Designing a minibinder against a DUF427 domain-containing protein

The target is a bacterial DUF427 domain-containing protein, and the binder is an 85-residue minibinder.

Target sequence: MSMRPPAQPPGPGQESVWDYPRPPRLEPFDGTITVELGGTVIASTDRGWRVLETSHPPTYYLPREAFAPGALRDAPGSSWCEWKGQARYYDLVTEARTAPQAAWTYPAPTRGFESIAGAIAVMAGQVDRCTVNGETVEPQPGGFYGGWITSWIVGPFKGVPGSMGW

Starting binder sequence: NRREERLEAALDESWEEFNEELRRRGLDSPMNREKMRFLLEGMFDLIDNNPGPSREGQLEFNREQADELGLPEGAREVIEERVRR

Here is the predicted structure of the unmutated complex.
Amino acid sequence: MSMRPPAQPPGPGQESVWDYPRPPRLEPFDGTITVELGGTVIASTDRGWRVLETSHPPTYYLPREAFAPGALRDAPGSSWCEWKGQARYYDLVTEARTAPQAAWTYPAPTRGFESIAGAIAVMAGQVDRCTVNGETVEPQPGGFYGGWITSWIVGPFKGVPGSMGW
Amino acid sequence: NRREERLEAALDESWEEFNEELRRRGLDSPMNREKMRFLLEGMFDLIDNNPGPSREGQLEFNREQADELGLPEGAREVIEERVRR
Repeated sequence: MSMRPPAQPPGPGQESVWDYPRPPRLEPFDGTITVELGGTVIASTDRGWRVLETSHPPTYYLPREAFAPGALRDAPGSSWCEWKGQARYYDLVTEARTAPQAAWTYPAPTRGFESIAGAIAVMAGQVDRCTVNGETVEPQPGGFYGGWITSWIVGPFKGVPGSMGW
Repeated sequence: NRREERLEAALDESWEEFNEELRRRGLDSPMNREKMRFLLEGMFDLIDNNPGPSREGQLEFNREQADELGLPEGAREVIEERVRR
């Protein structure tokens, strides 16, 4: 079974994901967030939210109105989170490309997550590029988690081989 | 911590049912029980921290993680049946 590695110490201006809380915390985010698919910017905002939890890079939520008309198409499936309630999924759609089930929302979140009701999160590995404050995001490793890695976020990150118990 | 307490409560509520099903399949062993617990911890973390996976994605996660742990197919099916419920 996996053992947790020592957390990387953060440098000035950096955050360690190992200092994030468990259970997770929601906070507003005042930076610029973009999402690109099919050679176009399909979402842009200068305000949103991020969810922080130990071992995970932040998951960013954008206001629904940040997405271009027609970019969100209802997709099948649901899941249930004890804190945020039932998730709903979207395909992300452009003329050149569709990314199936690349985005999700919680229409009626609870337990302190009410501010992100209807806001949209994106799996960065399923689209062409996501940016935060102009910096291209690296998707959380492993393909199952929705965290976005930027240069001020330090790991190690859950999702790498051997990280299941982190 | 609260996640561990919640995991322990979920295991207690389901553990007799899981043990009986493992015995019925000839797969009950301390090693398989430990691997199943580890996989369940991973699934609760997945669901709590990644709203993205559909039920199909949760099943794919279980398959990949169970393969990494070396959990026999019959034992991982016990968990898969719970996910489908």

Structures and outcomes alike are computed, not measured: each effect comes from comparing how a structure prediction model rates the interfaces.

Q: The starting design is the first incumbent, and it has no reliably predicted pose. Leu69 sits on the binder's helix 3, so its contacts with the target can't be assigned. Does L69F weaken or strengthen binding to the target?

A: It weakens, by prediction, and the starting design stays the incumbent. Phe69 comes without a trustworthy pose too, so there are no contacts from which to explain the drop.

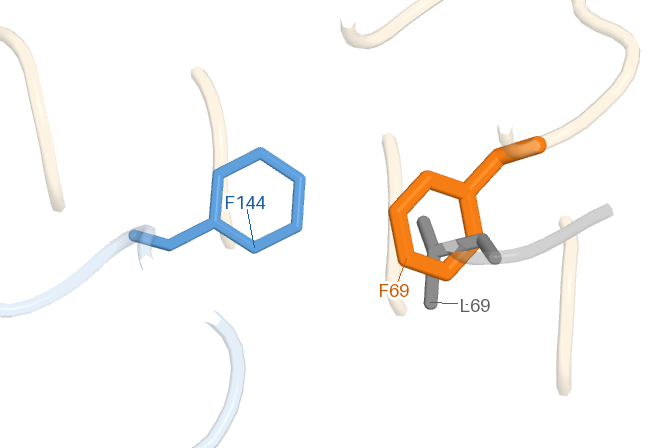
L69F, with the old binder laid onto the new pose: old side chain gray, new one orange, and the target's Phe144 blue. In every panel, a dashed line is a polar contact in that particular model; only those that persist from model to model count as bonds in the text.

Q: The next variant also starts from the original design. Gly52 lies in a loop of the binder and Gly57 on helix 3, again with no dependable contacts to describe. How does G52I/G57L alter the way the binder recognises the target?

A: Predicted recognition improves by a large margin, and this variant becomes the incumbent. A confident interface appears: Ile52 packs against the target's Tyr89, Gln101, Ala103 and Trp104, while Leu57 packs against its Phe144. Glycine has no side chain to bury, so the likely gain is new nonpolar surface at both places. The two substitutions arrive together, so neither can claim the credit.

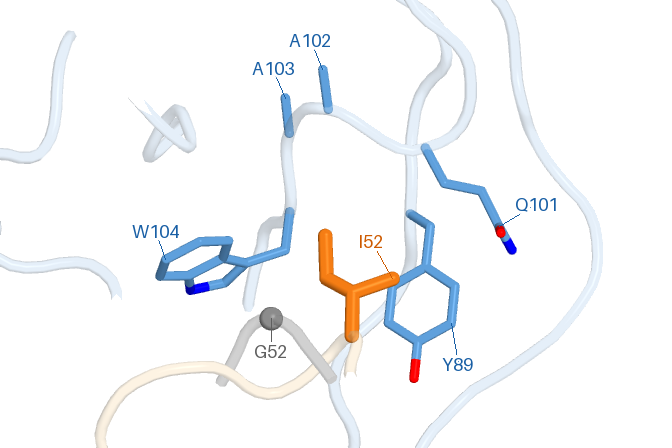
G52I beside the target's Tyr89, Gln101, Ala102, Ala103 and Trp104.

Q: In the incumbent, Leu57 packs on the target's Phe144. Further along helix 3, Glu68 packs on the target's Gly162 and Met164, and its side chain hydrogen-bonds to the backbone of Ser163 and Met164. Suppose L57F/E68V were introduced into the binder. What would happen to its binding?

A: It would probably weaken, so the incumbent stays. Phe57 still reaches Phe144 and adds Gly143, but Val68 keeps only Met164. Valine's side chain can't hydrogen-bond, which may be where the loss lies, though the pair is tested only together.

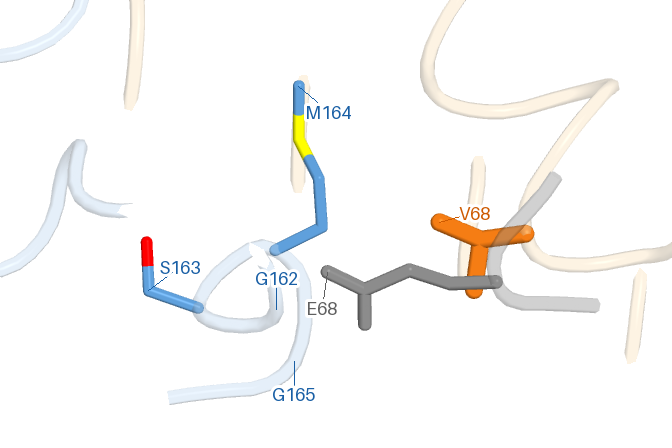
E68V beside the target's Gly162, Ser163, Met164 and Gly165.

Q: Leu46 and Ile47 are neighbours on helix 2. Leu46 packs on the target's Phe144 and Tyr145; Ile47 makes only marginal contact with Ser79 and Tyr106. What is the expected binding outcome of L46I/I47T relative to the incumbent?

A: Likely much impaired, and the incumbent is kept. The predicted pose is no longer reliable, so neither new residue has contacts to report. Isoleucine is as greasy as leucine but branches closer to the backbone, and that change of shape may not suit the spot by Phe144 and Tyr145. Thr47 could also contribute.

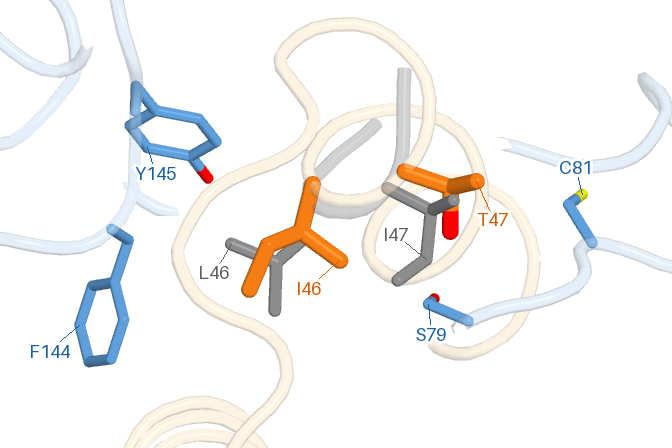
L46I/I47T, with the target's Ser79, Cys81, Phe144 and Tyr145.

Q: Asn50, in a binder loop, packs on the target's Met123, Phe144 and Tyr145, and its side chain hydrogen-bonds to the backbone of Phe144. Glu64, on helix 3, packs on Phe144 and Met164. Is N50M/E64I a gain-of-affinity substitution?

A: No, predicted affinity falls sharply, and the incumbent stands. Met50 keeps all three packing partners and adds Trp104, and Ile64 touches the same residues as before. What goes is the hydrogen bond, which methionine's side chain is poorly suited to replace; that is a plausible cause. Nearby, the binder's Asn49 stops packing on Tyr145, and Pro51 loses a backbone hydrogen bond to Ser79. The effect can't be divided between the two substitutions.

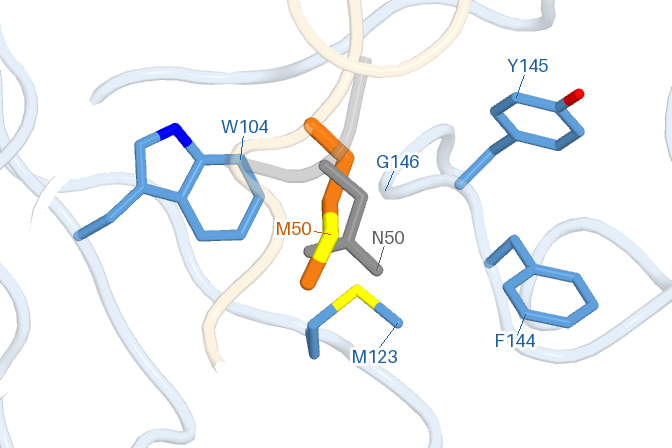
N50M beside the target's Trp104, Met123, Phe144, Tyr145 and Gly146.

Q: Ile47 returns, with its slight contact to the target's Ser79 and Tyr106, this time alongside Glu60, a helix 3 residue that packs on Phe144. Does I47V/E60Y weaken or strengthen binding to the target?

A: It weakens, and the predicted loss is large, so the incumbent remains. Val47 grazes Ser79 and Trp80, and Tyr60 still packs on Phe144. The visible damage is elsewhere on helix 3, where Glu68's side chain loses its hydrogen bonds to the backbone of Ser163 and Met164. Tyrosine is much bulkier than glutamate and may shift the helix, but that is only a guess.

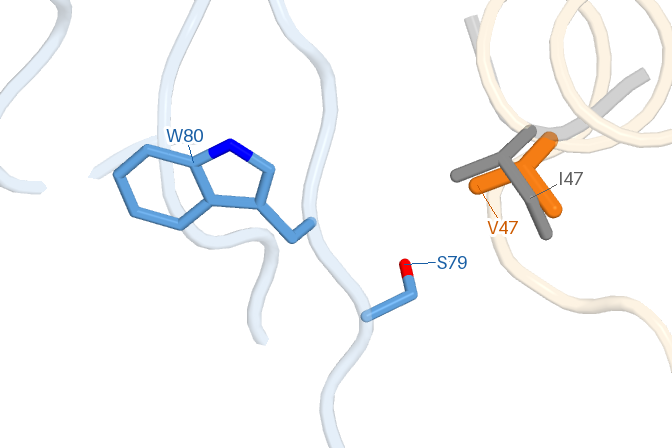
I47V beside the target's Ser79 and Trp80.

Q: Asn49, at the end of helix 2, hydrogen-bonds to the target's Glu53 and His56, packs on His56 and Tyr145, and shares a backbone-to-backbone hydrogen bond with Gly146. How does N49H alter the way the binder recognises the target?

A: Predicted recognition improves, and the variant is the new incumbent. His49 gives up the hydrogen bond to His56 but keeps those to Glu53 and Gly146, and now packs on Glu53 as well as His56 and Tyr145. Histidine's larger, aromatic side chain probably fills this spot better. As a lone substitution, N49H earns the credit itself.

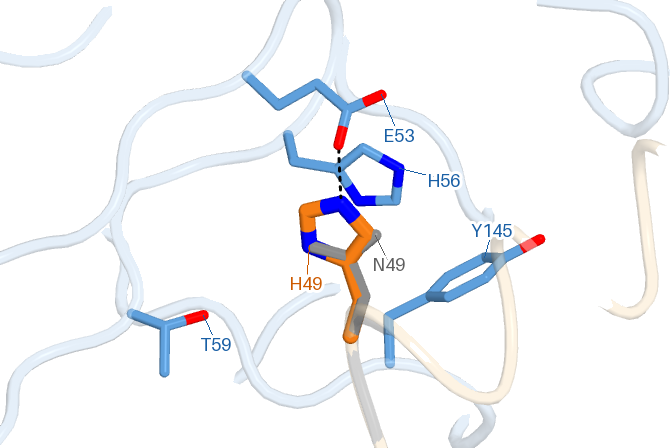
N49H beside the target's Glu53, His56, Thr59 and Tyr145.

Q: Glu20 is on helix 1 and Asn32 in a loop, and neither has a steady contact with the target. Suppose E20Q/N32E were introduced into the binder. What would happen to its binding?

A: It would probably weaken, and the incumbent is unchanged. Gln20 and Glu32 don't settle against the target either, so the contacts offer no explanation for the predicted loss.

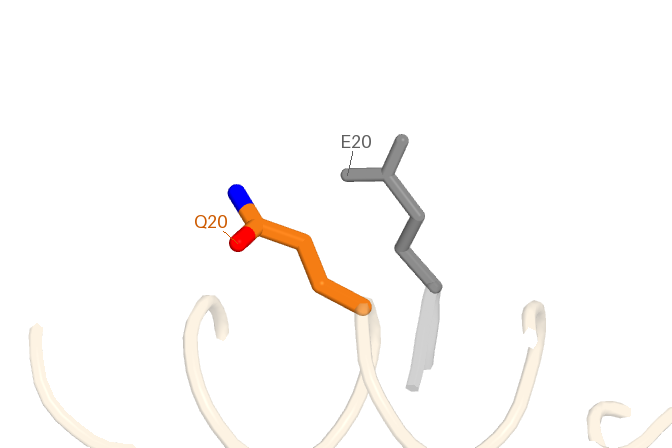
E20Q, with the old binder laid onto the new pose; no target residue is close enough to be drawn.

Q: Glu60 packs on the target's Phe144. Glu68 packs on Gly162 and Met164, and in this incumbent its side chain hydrogen-bonds to the backbone of Gly162, Ser163 and Met164. What is the expected binding outcome of E60L/E68Q relative to the incumbent?

A: Likely far worse, so the incumbent stays. Leu60 still packs on Phe144, but Gln68 makes only fleeting contact with Gly162 and Met164. Glutamine can hydrogen-bond but lacks glutamate's negative charge, which may matter here. The binder's Arg6 also loses its salt bridge with Glu82, and Phe61 its packing on Tyr145 and Met164, while Leu69 gains Met164. The share owed to each substitution is unknown.

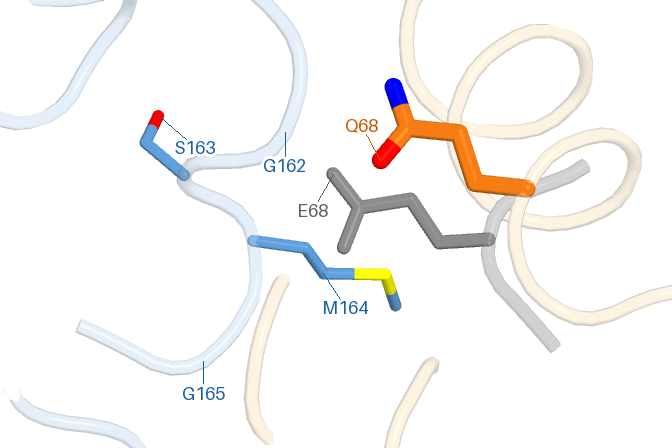
E68Q beside the target's Gly162, Ser163, Met164 and Gly165.

Q: Leu27 is in a loop and Asn62 on helix 3, both without steady contact with the target. Is L27E/N62A a gain-of-affinity substitution?

A: Yes, predicted affinity improves, and this variant takes over as the incumbent. Neither Glu27 nor Ala62 gains a steady contact, so the interface doesn't show why. The benefit belongs to the pair until each is tried alone.

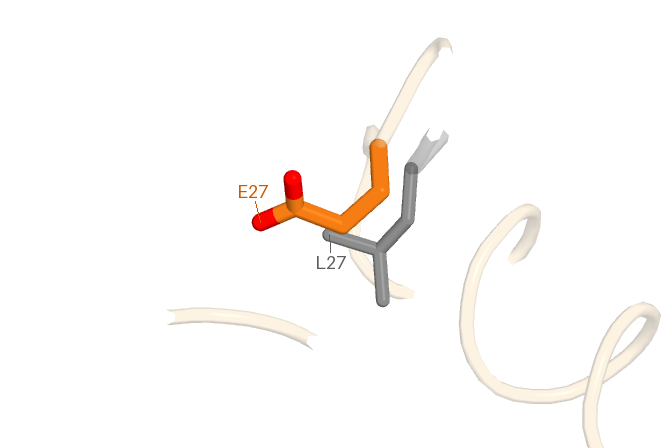
L27E; no target residue is close enough to be drawn.

Q: Arg6, on helix 1, forms a salt bridge with the target's Glu82. Does R6T weaken or strengthen binding to the target?

A: It weakens, according to the prediction, and the incumbent holds. Thr6 has only a trace of contact with Glu82, and the binder's Ile52 trades Ala103 for Ala102. Threonine is short and uncharged, so it can't form the salt bridge, the likeliest reason for the loss. No other substitution clouds the result.

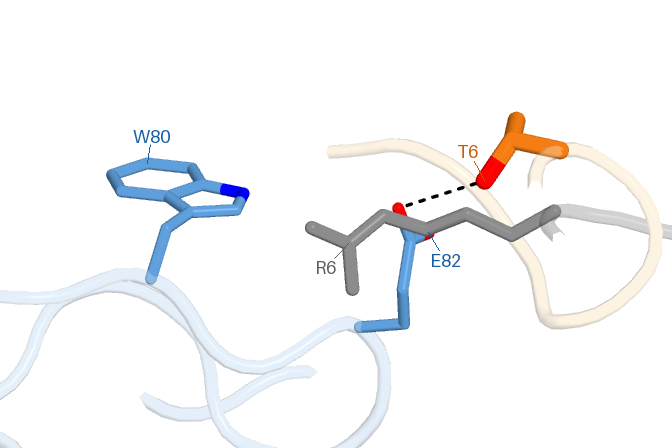
R6T beside the target's Trp80 and Glu82.

Q: His49 hydrogen-bonds to the target's Glu53, packs on Glu53, His56 and Tyr145, and shares the backbone hydrogen bond with Gly146. Ile52 packs on Tyr89, Gln101, Ala103 and Trp104. How does H49D/I52G alter the way the binder recognises the target?

A: Predicted recognition worsens severely, and the incumbent is retained. The pose is no longer dependable, so no contacts can be given for Asp49 or Gly52. The variant puts a negative charge where the target has Glu53 and strips a nonpolar side chain from the loop; either could plausibly hurt, and the test doesn't separate them.

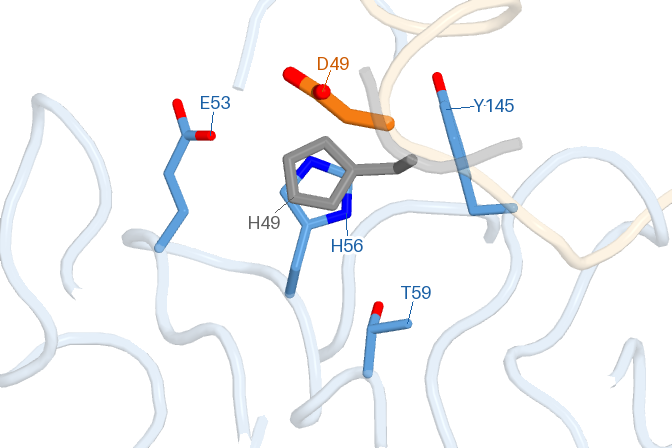
H49D, laid onto the earlier design's pose, with the target's Glu53, His56, Thr59 and Tyr145.

Q: Leu46 packs on the target's Phe144 and Tyr145, and Glu60 packs on Phe144. Suppose L46I/E60N were introduced into the binder. What would happen to its binding?

A: It would probably weaken a great deal, so the incumbent stays. The pose again becomes unreliable, leaving no contacts for Ile46 or Asn60. L46I has now accompanied such a collapse with two different partners. That makes the shape of leucine look important at position 46, although L46I is never tested alone.

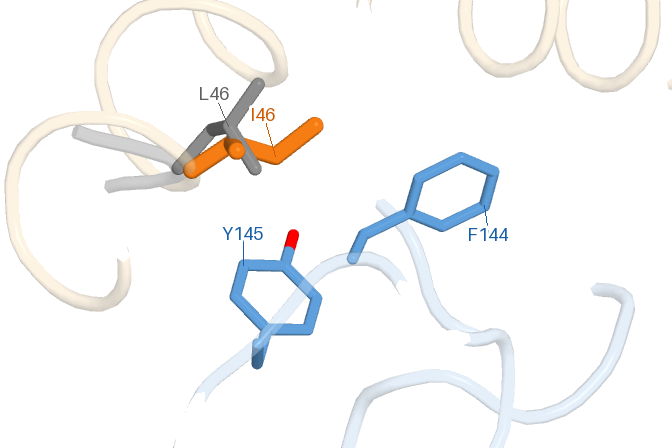
L46I beside the target's Phe144 and Tyr145.

Q: Arg24 is on helix 1 and Ile79 on helix 4, and neither has steady contact with the target. What is the expected binding outcome of R24E/I79R relative to the incumbent?

A: Likely comparable, so the incumbent is kept. Glu24 and Arg79 also lack steady contacts, which fits the small effect. There are minor shifts elsewhere: the binder's Ile52 swaps Ala103 for Ala102, and Glu68's side chain loses its hydrogen bond to the backbone of Ser163.

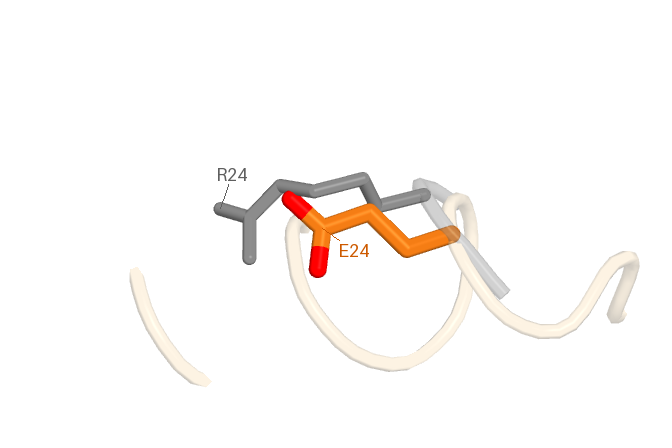
R24E; no target residue is close enough to be drawn.

Q: Glu20 and Arg24 both lie on helix 1 without a steady hold on the target. Is E20Q/R24E a gain-of-affinity substitution?

A: No, predicted affinity is about the same, and the incumbent carries on. Gln20 and Glu24 make no steady contact either, as expected for positions away from the interface. E20Q fared worse beside N32E, which hints that N32E was the costlier partner there, but the two tests used different incumbents.

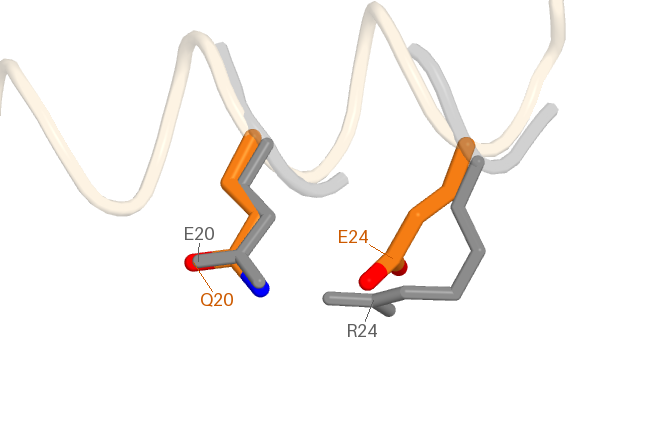
E20Q/R24E; no target residue is close enough to be drawn.

Q: Asp48, on helix 2, lightly touches the target's Cys81, Glu82, Trp83 and Lys84. Ile52 packs on Tyr89, Gln101, Ala103 and Trp104. Does D48H/I52L weaken or strengthen binding to the target?

A: It weakens, by prediction, and the incumbent keeps its place. Yet the contacts look richer: His48 packs on Pro24, Cys81 and Trp83 and hydrogen-bonds to Lys84 through both backbone and side chain. Leu52 touches the same four residues as Ile52, and Arg6 adds packing on Glu82. The contacts therefore don't explain the loss.

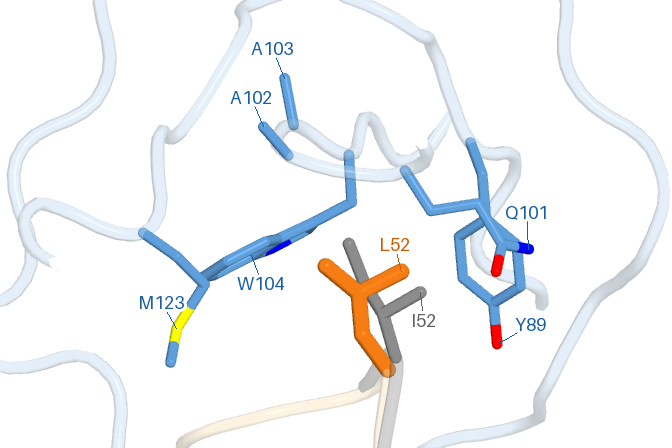
I52L beside the target's Tyr89, Gln101, Ala102, Ala103, Trp104 and Met123.

The best design overall is thus the starting sequence carrying G52I/G57L, N49H and L27E/N62A, and it is predicted to bind far better than the start.

Final binder sequence: NRREERLEAALDESWEEFNEELRRRGEDSPMNREKMRFLLEGMFDLIDHNPIPSRELQLEFAREQADELGLPEGAREVIEERVRR

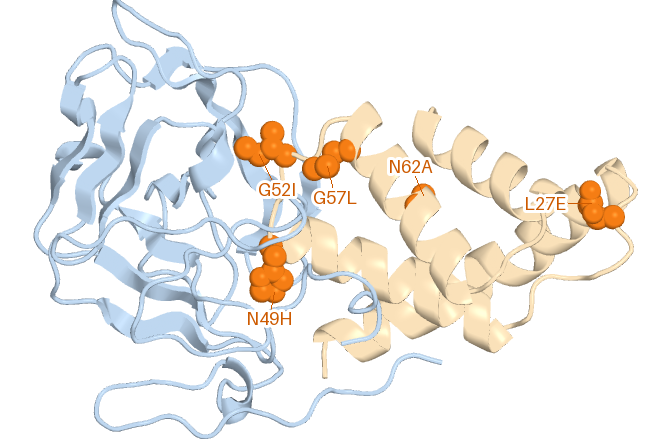
The whole final complex, target pale blue and binder pale orange, with the side chains that differ from the start as orange spheres.

What does this target want from a binder? The predictions favor a nonpolar core around the target's Phe144, which Leu46, Leu57 and Phe61 all pack against. Leucine looks preferable to isoleucine at 46, though every test there had a partner. At 52, a branched nonpolar side chain suits the patch formed by Tyr89, Gln101, Ala103 and Trp104. Glycine does poorly there in company with other changes, and leucine shows no advantage.

Polar groups matter around that core. The predictions favor histidine over asparagine at 49, asparagine at 50 and glutamate at 68, the last two with side chains that hydrogen-bond to the target's backbone. Keeping glutamate at 60 and 64 is the cautious choice, since every variant that changed them did much worse, always alongside another substitution. At the edge, Arg6 is worth keeping for its salt bridge with Glu82.

What to avoid, then, is giving up those hydrogen bonds and charges for extra greasy surface, or counting contacts alone: the D48H/I52L variant gains some and still falls behind. Positions without steady contact are not automatically free, either. Changes at 20 and 24 can be neutral, while L27E/N62A helps for reasons the interface doesn't reveal.